The target is a flavoprotein from Ktedonobacterales.

Target sequence: MTEEITKRVIYHIVCAAPPAQDVQAFVHLAQAAGWDVCLIATPHAKSFIDGQYLEQLTGHPVRSEFKPIGTTDIFPKMDAMVIAPMTLNTTTKWAQGHADTLALSQLCKGLGLGLPIVAAPCITGPFSRHPAFSPSIALLREYGVKVLYDPERYPAPQIVPWPSILEALNAAASYGPAASF

Starting minibinder sequence: MIKFDDLTKEERLELYEEMKSYPEAPWLFGKMLREKYGEDASEKFYQFVYENGLSDYIDRMND

The predicted pose of the binder on its target:
């Protein structure tokens, strides 16, 4: 009989931007590092992903909406979060405490729980120049979010590389390379 | 085999118009691009879209 090692759980929030098409790459990296990955996609992000394939890969359905009242939560408790790609819409709403979608509710809960959270924005030029964007990023960093944003090196439709996101997550969660359990 | 880099600007614009017929399944469009034009074709296509100021259609989905 094999005793199962309890895996730490990451909720990966996926917003509607082109890097969403490649989230399986992060799932592979996170699983290889020992994370149990639960994906939450914003409604339009569902159109960028193969939800059936991702369910097979993670062992969890991809969620995008609240469950009906009275149903049991099917995700294990989160220990950390990643949001990648992150859009302007989610950046500004999250920084202001909006929690009226599943993704925003979990992101706000993660801040309230003091969890390690990594965010990787994918923002077009006009959206990055909106007056609310930079202040919202500054607020999220003040709240303790590790925001990986390097538009000069990785302009939209790119984000910072998936391995860099995992490295930041492991550092924030004390999962660094020397801590293998 | 024709790679995405071998396409003319006009041909890339035609792909942009075709993408607009996939509003509910952009990942299927990306899969088609990779099968037809190489593994990096979807990334290069979206880079073309953004570099040419054509991102408005995608920006509508920005949630």
């Amino acid at each position: 009989m094999t005793e199962e090692i309890t895996k730490r759980v990451i909720y990966h929030i996926v917003c509607a931007a082109p890097p969403a098409q490649d989230v399986q790459a992060f799932v592979h990296l996170a699983q290889a590092a020992g994370w149990d990955v639960c994906l939450i996609a914003t409604p339009h992000a569902k159109s960028f992903i193969d939800g059936q394939y991702l369910e097979q890969l993670t062992g969890h359905p991809v969620r995008s909406e609240f469950k009906p009242i009275g149903t049991t939560d099917i995700f294990p408790k989160m220990d950390a979060m990643v949001i990648a790609p992150m859009t302007l819409n989610t950046t500004t709403k999250w920084a202001q405490g909006h929690a009226d979608t599943l993704a925003l509710s979990q992101l706000c809960k993660g801040l309230g729980l003091g969890l390690p959270i990594v965010a990787a924005p994918c923002i077009t030029g006009p959206f990055s120049r909106h007056p609310a964007f930079s202040p919202s990023i500054a607020l999220l960093r003040e709240y303790g979010v590790k925001v990986l944003y390097d538009p000069e090196r990785y302009p939209a439709p790119q984000i910072v590389p998936w391995p860099s996101i995992l490295e930041a997550l492991n550092a924030a969660a004390s999962y660094g390379p020397a801590a293998s359990f | 085999m024709i790679k995405f880099d071998d396409l003319t600007k006009e041909e890339r614009l035609e792909l942009y118009e075709e993408m607009k017929s996939y509003p509910e399944a952009p990942w299927l469009f990306g899969k088609m691009l990779r099968e037809k034009y190489g593994e990096d074709a979807s990334e290069k296509f979206y880079q073309f879209v953004y570099e040419n100021g054509l991102s408005d259609y995608i920006d509508r989905m920005n949630d």

All structures and outcomes here are predictions, with no measured affinities behind them.

Round 1. What does Pro26Phe, in the binder's second helix, do to the starting design?

Result: It is disfavored by the calculation. Pro26 rests against the target's Ser47, and with the larger aromatic side chain there, the binder has no reliably predicted placement. There are thus no new contacts to explain the setback, and the starting design remains the running best.

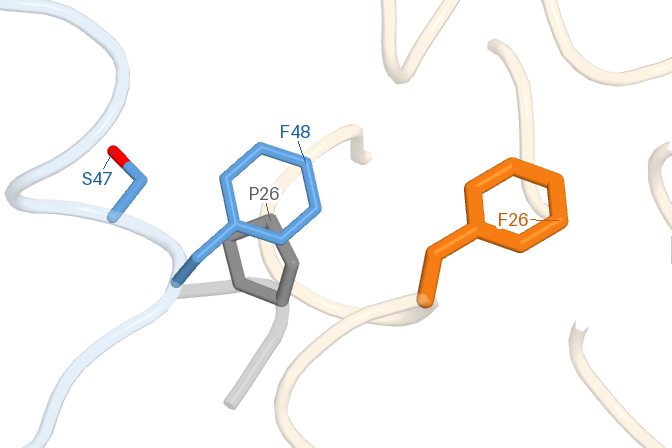
Pro26Phe overlaid on the earlier pose near target Ser47 and Phe48, with the old side chain gray, the new one orange and target residues blue. Each close-up shows one of several predicted models, with close polar atoms joined by dashes; the description keeps to bonds found in a majority of the models.

Round 2. How does the binder fare with Glu24Gln, Gln47Val and Asp63His together?

Result: The calculation rates it about level with the running best. In the binder's third helix, Val47 packs against target Pro157 and Gln158, where glutamine only grazed Pro157. Loop residue Gln24 brushes target Ser47. At the binder's C-terminus, His63 gives up aspartate's hydrogen bonds to target Thr42, His44 and Thr90, and its backbone bonds to Ala16, Thr87 and Asn89 instead. Gains and losses may cancel, and nothing is kept.

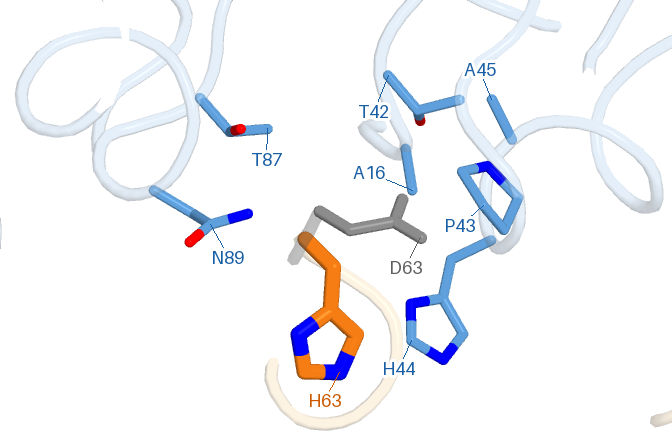
Asp63His with nearby target residues, including Ala16, Thr42, His44, Thr87 and Asn89.

Round 3. What follows from Met61Leu in the binder's fourth helix?

Result: The calculation shows no real preference. Leucine packs against target His44 and Phe48 as methionine does, which suggests that either hydrophobic side chain serves. It adds a backbone hydrogen bond to His44, while the salt bridge from binder Arg34 to target Asp22 disappears. Met61 stays.

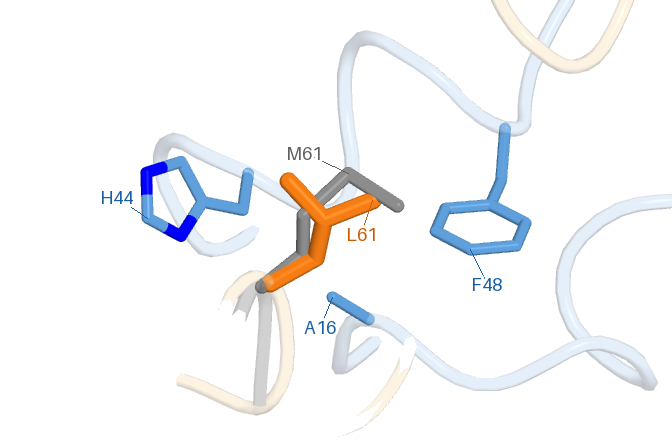
Met61Leu beside target Ala16, His44 and Phe48.

Round 4. What happens when Asp63His is made alone?

Result: The calculation disfavors it. No dependable docking arrangement emerges. Aspartate's compact carboxylate is well suited to accepting hydrogen bonds, as in its network with target Thr42 and His44, and a bulkier, mostly neutral ring may be a poor substitute. Histidine is tolerated in round 2, however, so its cost seems to depend on the accompanying substitutions. Asp63 stays.

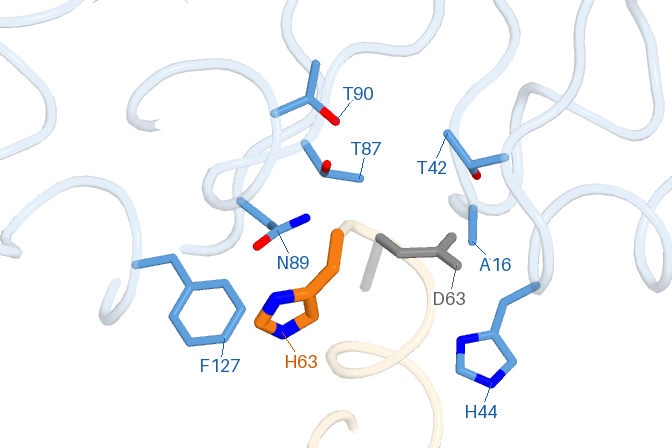
Asp63His overlaid on the earlier pose, near target Thr42, His44, Thr87 and Thr90.

Round 5. How do Glu24Arg, Tyr46Phe and Asp59Ile work out together?

Result: The set is strongly disfavored by the calculation. The binder's position becomes uncertain. In the running best, Tyr46 in the third helix lies against target Pro18, Gln21 and Pro157, Asp59 in the fourth meets target Phe127, and Glu24 has no consistent partner. The substitutions remove a hydroxyl, remove one charge and reverse another, so no single cause can be identified. All are dropped.

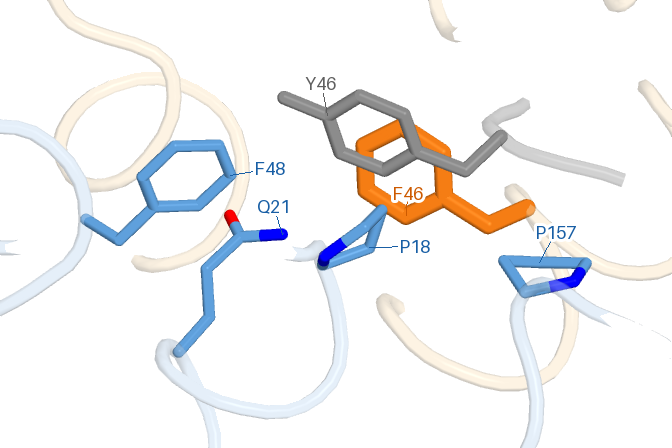
Tyr46Phe among target Pro18, Gln21, Phe48 and Pro157.

Round 6. What is the effect of Gln47Ser in the binder's third helix?

Result: The design is neither favored nor disfavored by the calculation. The shorter serine sits against target Pro157, which glutamine only skims. This extra contact apparently adds little, and Gln47 is retained.

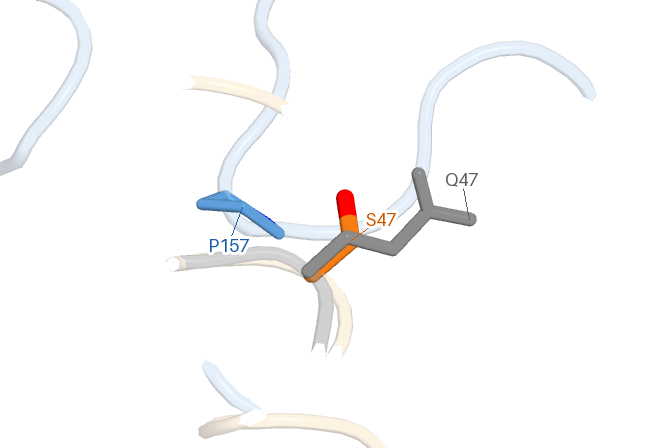
Gln47Ser next to target Pro157.

Round 7. What comes of combining Pro26Leu, Ile58Thr and Asp63Met?

Result: The calculation strongly disfavors the combination. It cannot place the binder with confidence. Methionine lacks the carboxylate that Asp63 offers to target Thr42 and His44, a plausible cost. But leucine also replaces the proline beside target Ser47, and threonine makes the fourth helix more polar near target Phe48. Any of these could matter, and the running best is unchanged.

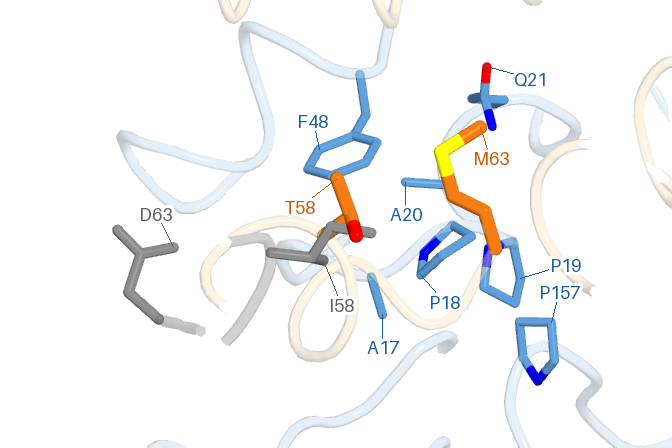
Asp63Met and Ile58Thr overlaid on the earlier pose, with target residues including Pro18, Gln21 and Phe48.

Round 8. How does Met19Phe, in the binder's first helix, compare?

Result: This substitution is favored by the calculation. Neither side chain makes a lasting contact with the target, though binder Ala25 now packs against target Ser47. The effect is presumably indirect: the rigid aromatic ring may adjust the binder's own packing and so the presentation of its second helix. The Phe19 design becomes the running best.

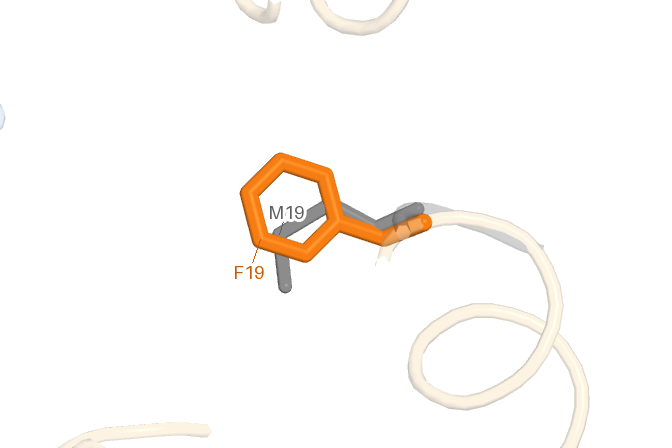
Met19Phe, with no target residue close enough to be drawn.

Round 9. What do Glu43Asn, Tyr50Ile and Asp59Glu do to the running best?

Result: Together they are heavily disfavored by the calculation. Tyr50, in the binder's third helix, spans target Pro18, Thr124, Ala156 and Pro157, whereas the shorter, branched isoleucine reaches only Ala156 and Pro157. Glu59 gains a hydrogen bond to target Thr124, and Asn43 makes only glancing contacts. Lost ring packing is a reasonable suspect, though it is not isolated here. The set is discarded.

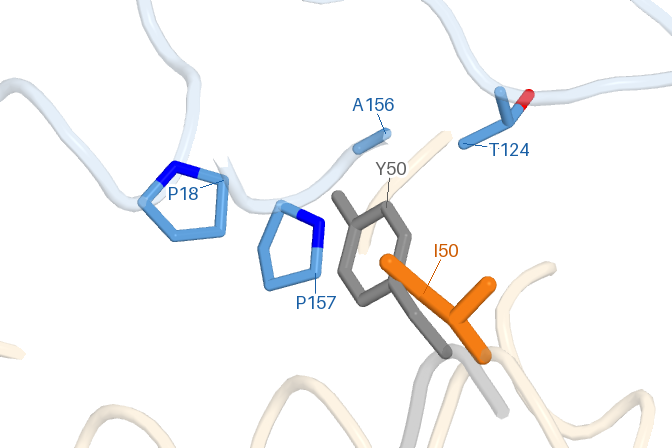
Tyr50Ile facing target Pro18, Thr124, Ala156 and Pro157.

Round 10. What about Tyr50Leu alone?

Result: Leucine is disfavored by the calculation. It keeps contact with target Thr124, Ala156 and Pro157 but loses Pro18, and binder Tyr46 also parts from target Gln21. Aromatic rings pack well against prolines, and tyrosine's reach may be what lets it bridge Pro18 and Pro157. Tyr50 stays.

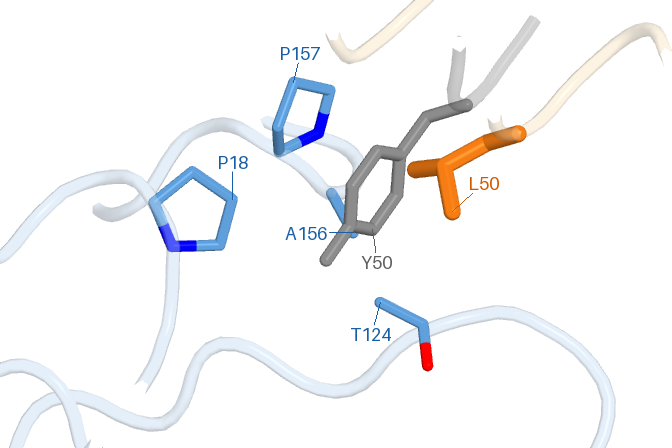
Tyr50Leu facing target Pro18, Thr124, Ala156 and Pro157.

Round 11. How does the design respond to Lys9Tyr, Arg12Lys and Pro26Phe?

Result: The calculation strongly favors this set. Phe26 packs against target Ser47 and Phe48 and forms a backbone-to-backbone hydrogen bond with Ser47. Unlike proline, phenylalanine has a backbone NH to donate, and its ring suits an aromatic neighbor. Binder Pro23 also gains a backbone hydrogen bond to Ser47, and binder Tyr46 now reaches Phe48, although Ala25 and Trp27 stop packing on Ser47 and Met61 leaves Phe48.

Binder positions 9 and 12, in the first helix, have no persistent target contact before or after. Yet Pro26Phe alone is disfavored in round 1, so any benefit from it seems to need Phe19, Tyr9, Lys12 or some combination. All three substitutions enter the running best.

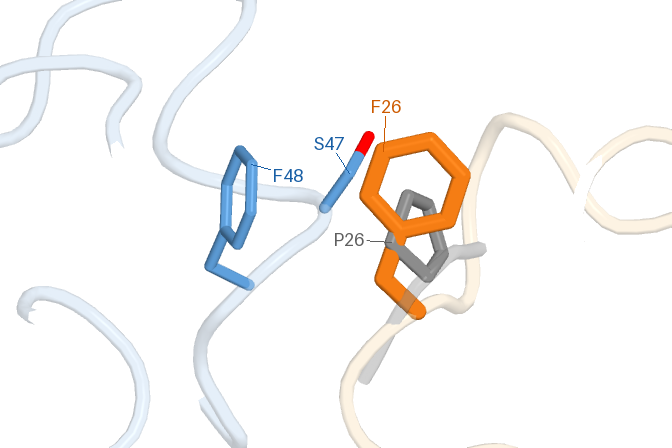
Pro26Phe beside target Ser47 and Phe48.

Round 12. Where do Tyr50Phe, Asn62Leu and Asp63Ser lead?

Result: This variant is strongly disfavored by the calculation. Phe50 keeps most of tyrosine's packing but loses target Ala156. In the binder's tail, Leu62 brushes several residues without settling against target Phe127 as asparagine does. Ser63 hydrogen bonds to target His44 and, through its backbone, to Asn89, but the links to Thr42 and Thr90 vanish. A loosened tail may contribute, though the effects cannot be separated. None is kept.

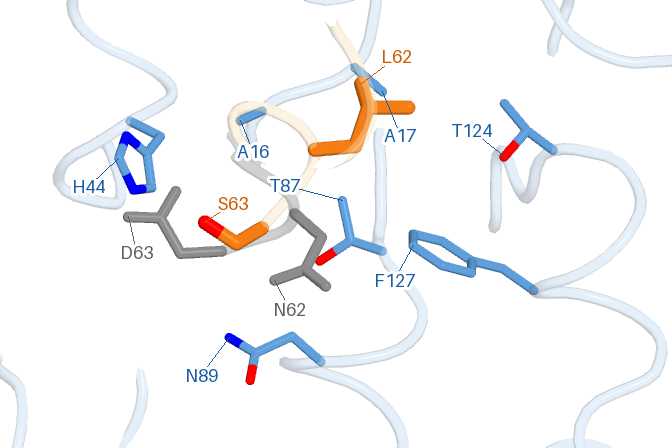
Asp63Ser and Asn62Leu near target His44, Thr87, Asn89 and Phe127.

Round 13. What does Tyr46Leu do by itself?

Result: The calculation disfavors it by a wide margin. Leucine still touches target Pro18 and Pro157 but not Gln21 or Phe48. Hydrogen bonds also disappear elsewhere: binder Pro23 to target Ser47, binder Ser42 to target Gln21, and one from binder Asp63 to target His44. The broad tyrosine side chain seems to seat the whole binder in a way that leucine cannot. Tyr46 stays.

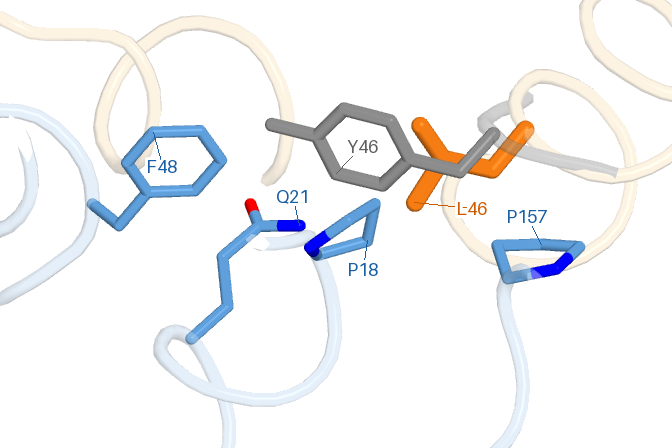
Tyr46Leu among target Pro18, Gln21, Phe48 and Pro157.

Round 14. How do Trp27Tyr, Glu43Leu and Tyr46Thr compare with the running best?

Result: They are sharply disfavored by the calculation. Tyr27, in the second helix, preserves packing against target Phe48, Ile49 and Asp50 but loses the hydrogen bond to the Ile49 backbone, which tryptophan probably donates from its indole NH. Leu43 gives up a faint contact with target Gln21. Thr46 loses Gln21 and Phe48 just as leucine does in round 13, so that position could account for much of the decline. The running best stands.

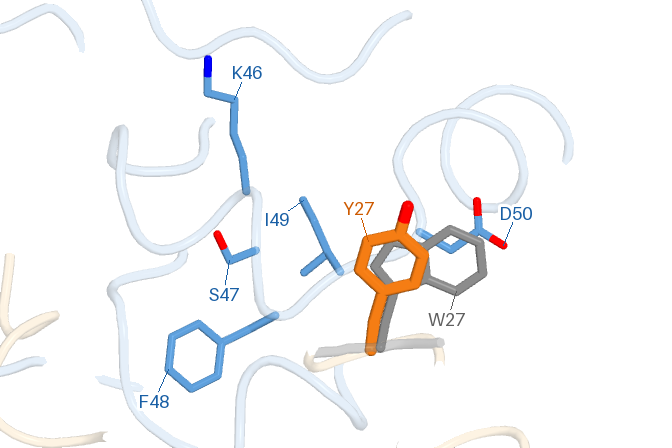
Trp27Tyr alongside target Lys46, Ser47, Phe48, Ile49 and Asp50.

Round 15. What happens with Tyr9Lys, Glu24Lys and Arg60Lys?

Result: The calculation strongly disfavors the trio. The predicted complex becomes unreliable, although in the running best only Glu24 of these residues touches the target, lightly, at Ser47. Direct contacts therefore explain little. Undoing Tyr9 may disturb the binder's fold, or the added positive charge may be unwelcome, as is also possible with Glu24Arg in round 5. Nothing carries forward.

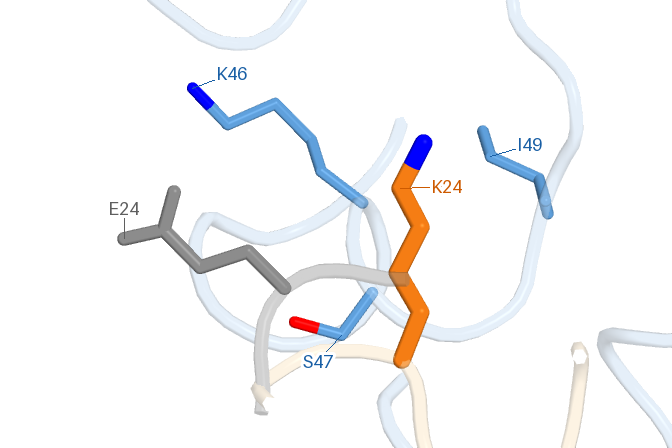
Glu24Lys near target Lys46, Ser47 and Ile49.

Round 16. What is the outcome of Asp59Met, Met61His and Asn62Thr, near the binder's C-terminus?

Result: The set is heavily disfavored by the calculation. Met59 adds target Thr124 to its contact with Phe127. His61 trades packing against target His44 for a backbone hydrogen bond, while Thr62 leaves Phe127 for Ala16 and His44. Binder Asp63, though unchanged, loses a hydrogen bond to His44. The new contacts apparently do not repay the rearrangement of the tail, and all three substitutions are dropped.

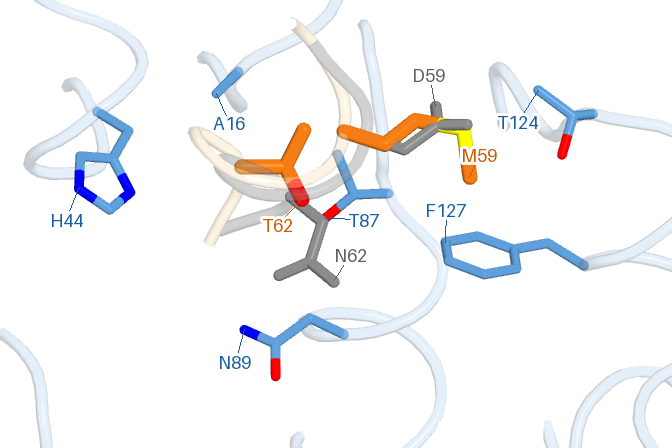
Asn62Thr and Asp59Met near target Ala16, His44, Thr124 and Phe127.

Round 17. How does Phe26Trp fare?

Result: Tryptophan is disfavored by the calculation. It makes the same backbone hydrogen bond to target Ser47 and the same packing contacts with Ser47 and Phe48, so the contacts do not explain the difference. The larger ring may simply fit less comfortably. Phe26 stays.

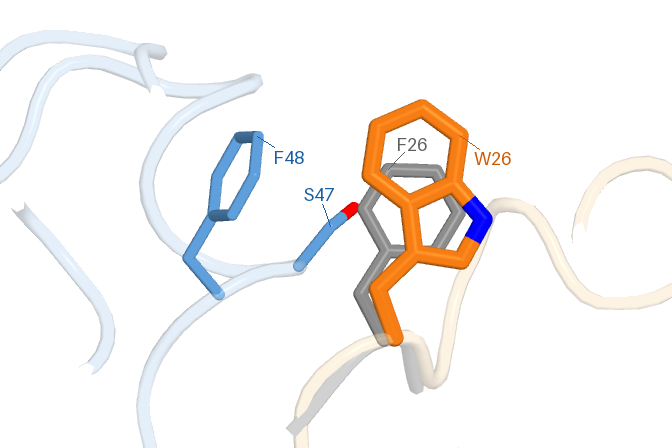
Phe26Trp beside target Ser47 and Phe48.

The best design overall comes from round 11 and carries Lys9Tyr, Arg12Lys, Met19Phe and Pro26Phe. The calculation strongly favors it over the start and predicts its interface with confidence.

Final sequence: MIKFDDLTYEEKLELYEEFKSYPEAFWLFGKMLREKYGEDASEKFYQFVYENGLSDYIDRMND

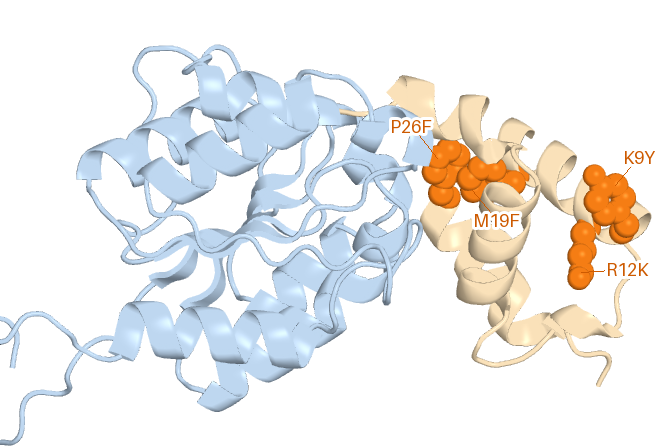
The final complex, with the target pale blue, the binder pale orange and side chains that differ from the start shown as orange spheres.

For this target, the predictions favor an aromatic binding face supported by hydrogen bonds. Binder Phe26 and Trp27 cover the target stretch from Ser47 to Asp50, and both bond to the Ser47 backbone. Phe26 is favored in the company of Tyr9, Lys12 and Phe19, which lie off the interface. Binder Tyr46 and Tyr50 each bridge target Pro18 and Pro157, with Tyr46 also reaching Phe48.

Polar residues complete the modelled interface. Binder Arg34 forms a salt bridge with target Asp22 and joins binder Ser42 in hydrogen bonding to target Gln21. At the tail, binder Asp59 and Asn62 meet target Phe127, and the small, acidic Asp63 bonds to target Thr42, His44 and Thr90. On the starting design, binder position 61 accepts methionine or leucine against His44, and position 47 accepts glutamine or serine.

The predictions argue against smaller aliphatic side chains at binder positions 46 and 50, tryptophan at 26, and histidine as a lone change at 63. Positive charge at 24 and extensive changes to the tail also warrant caution, though that evidence comes only from combined substitutions.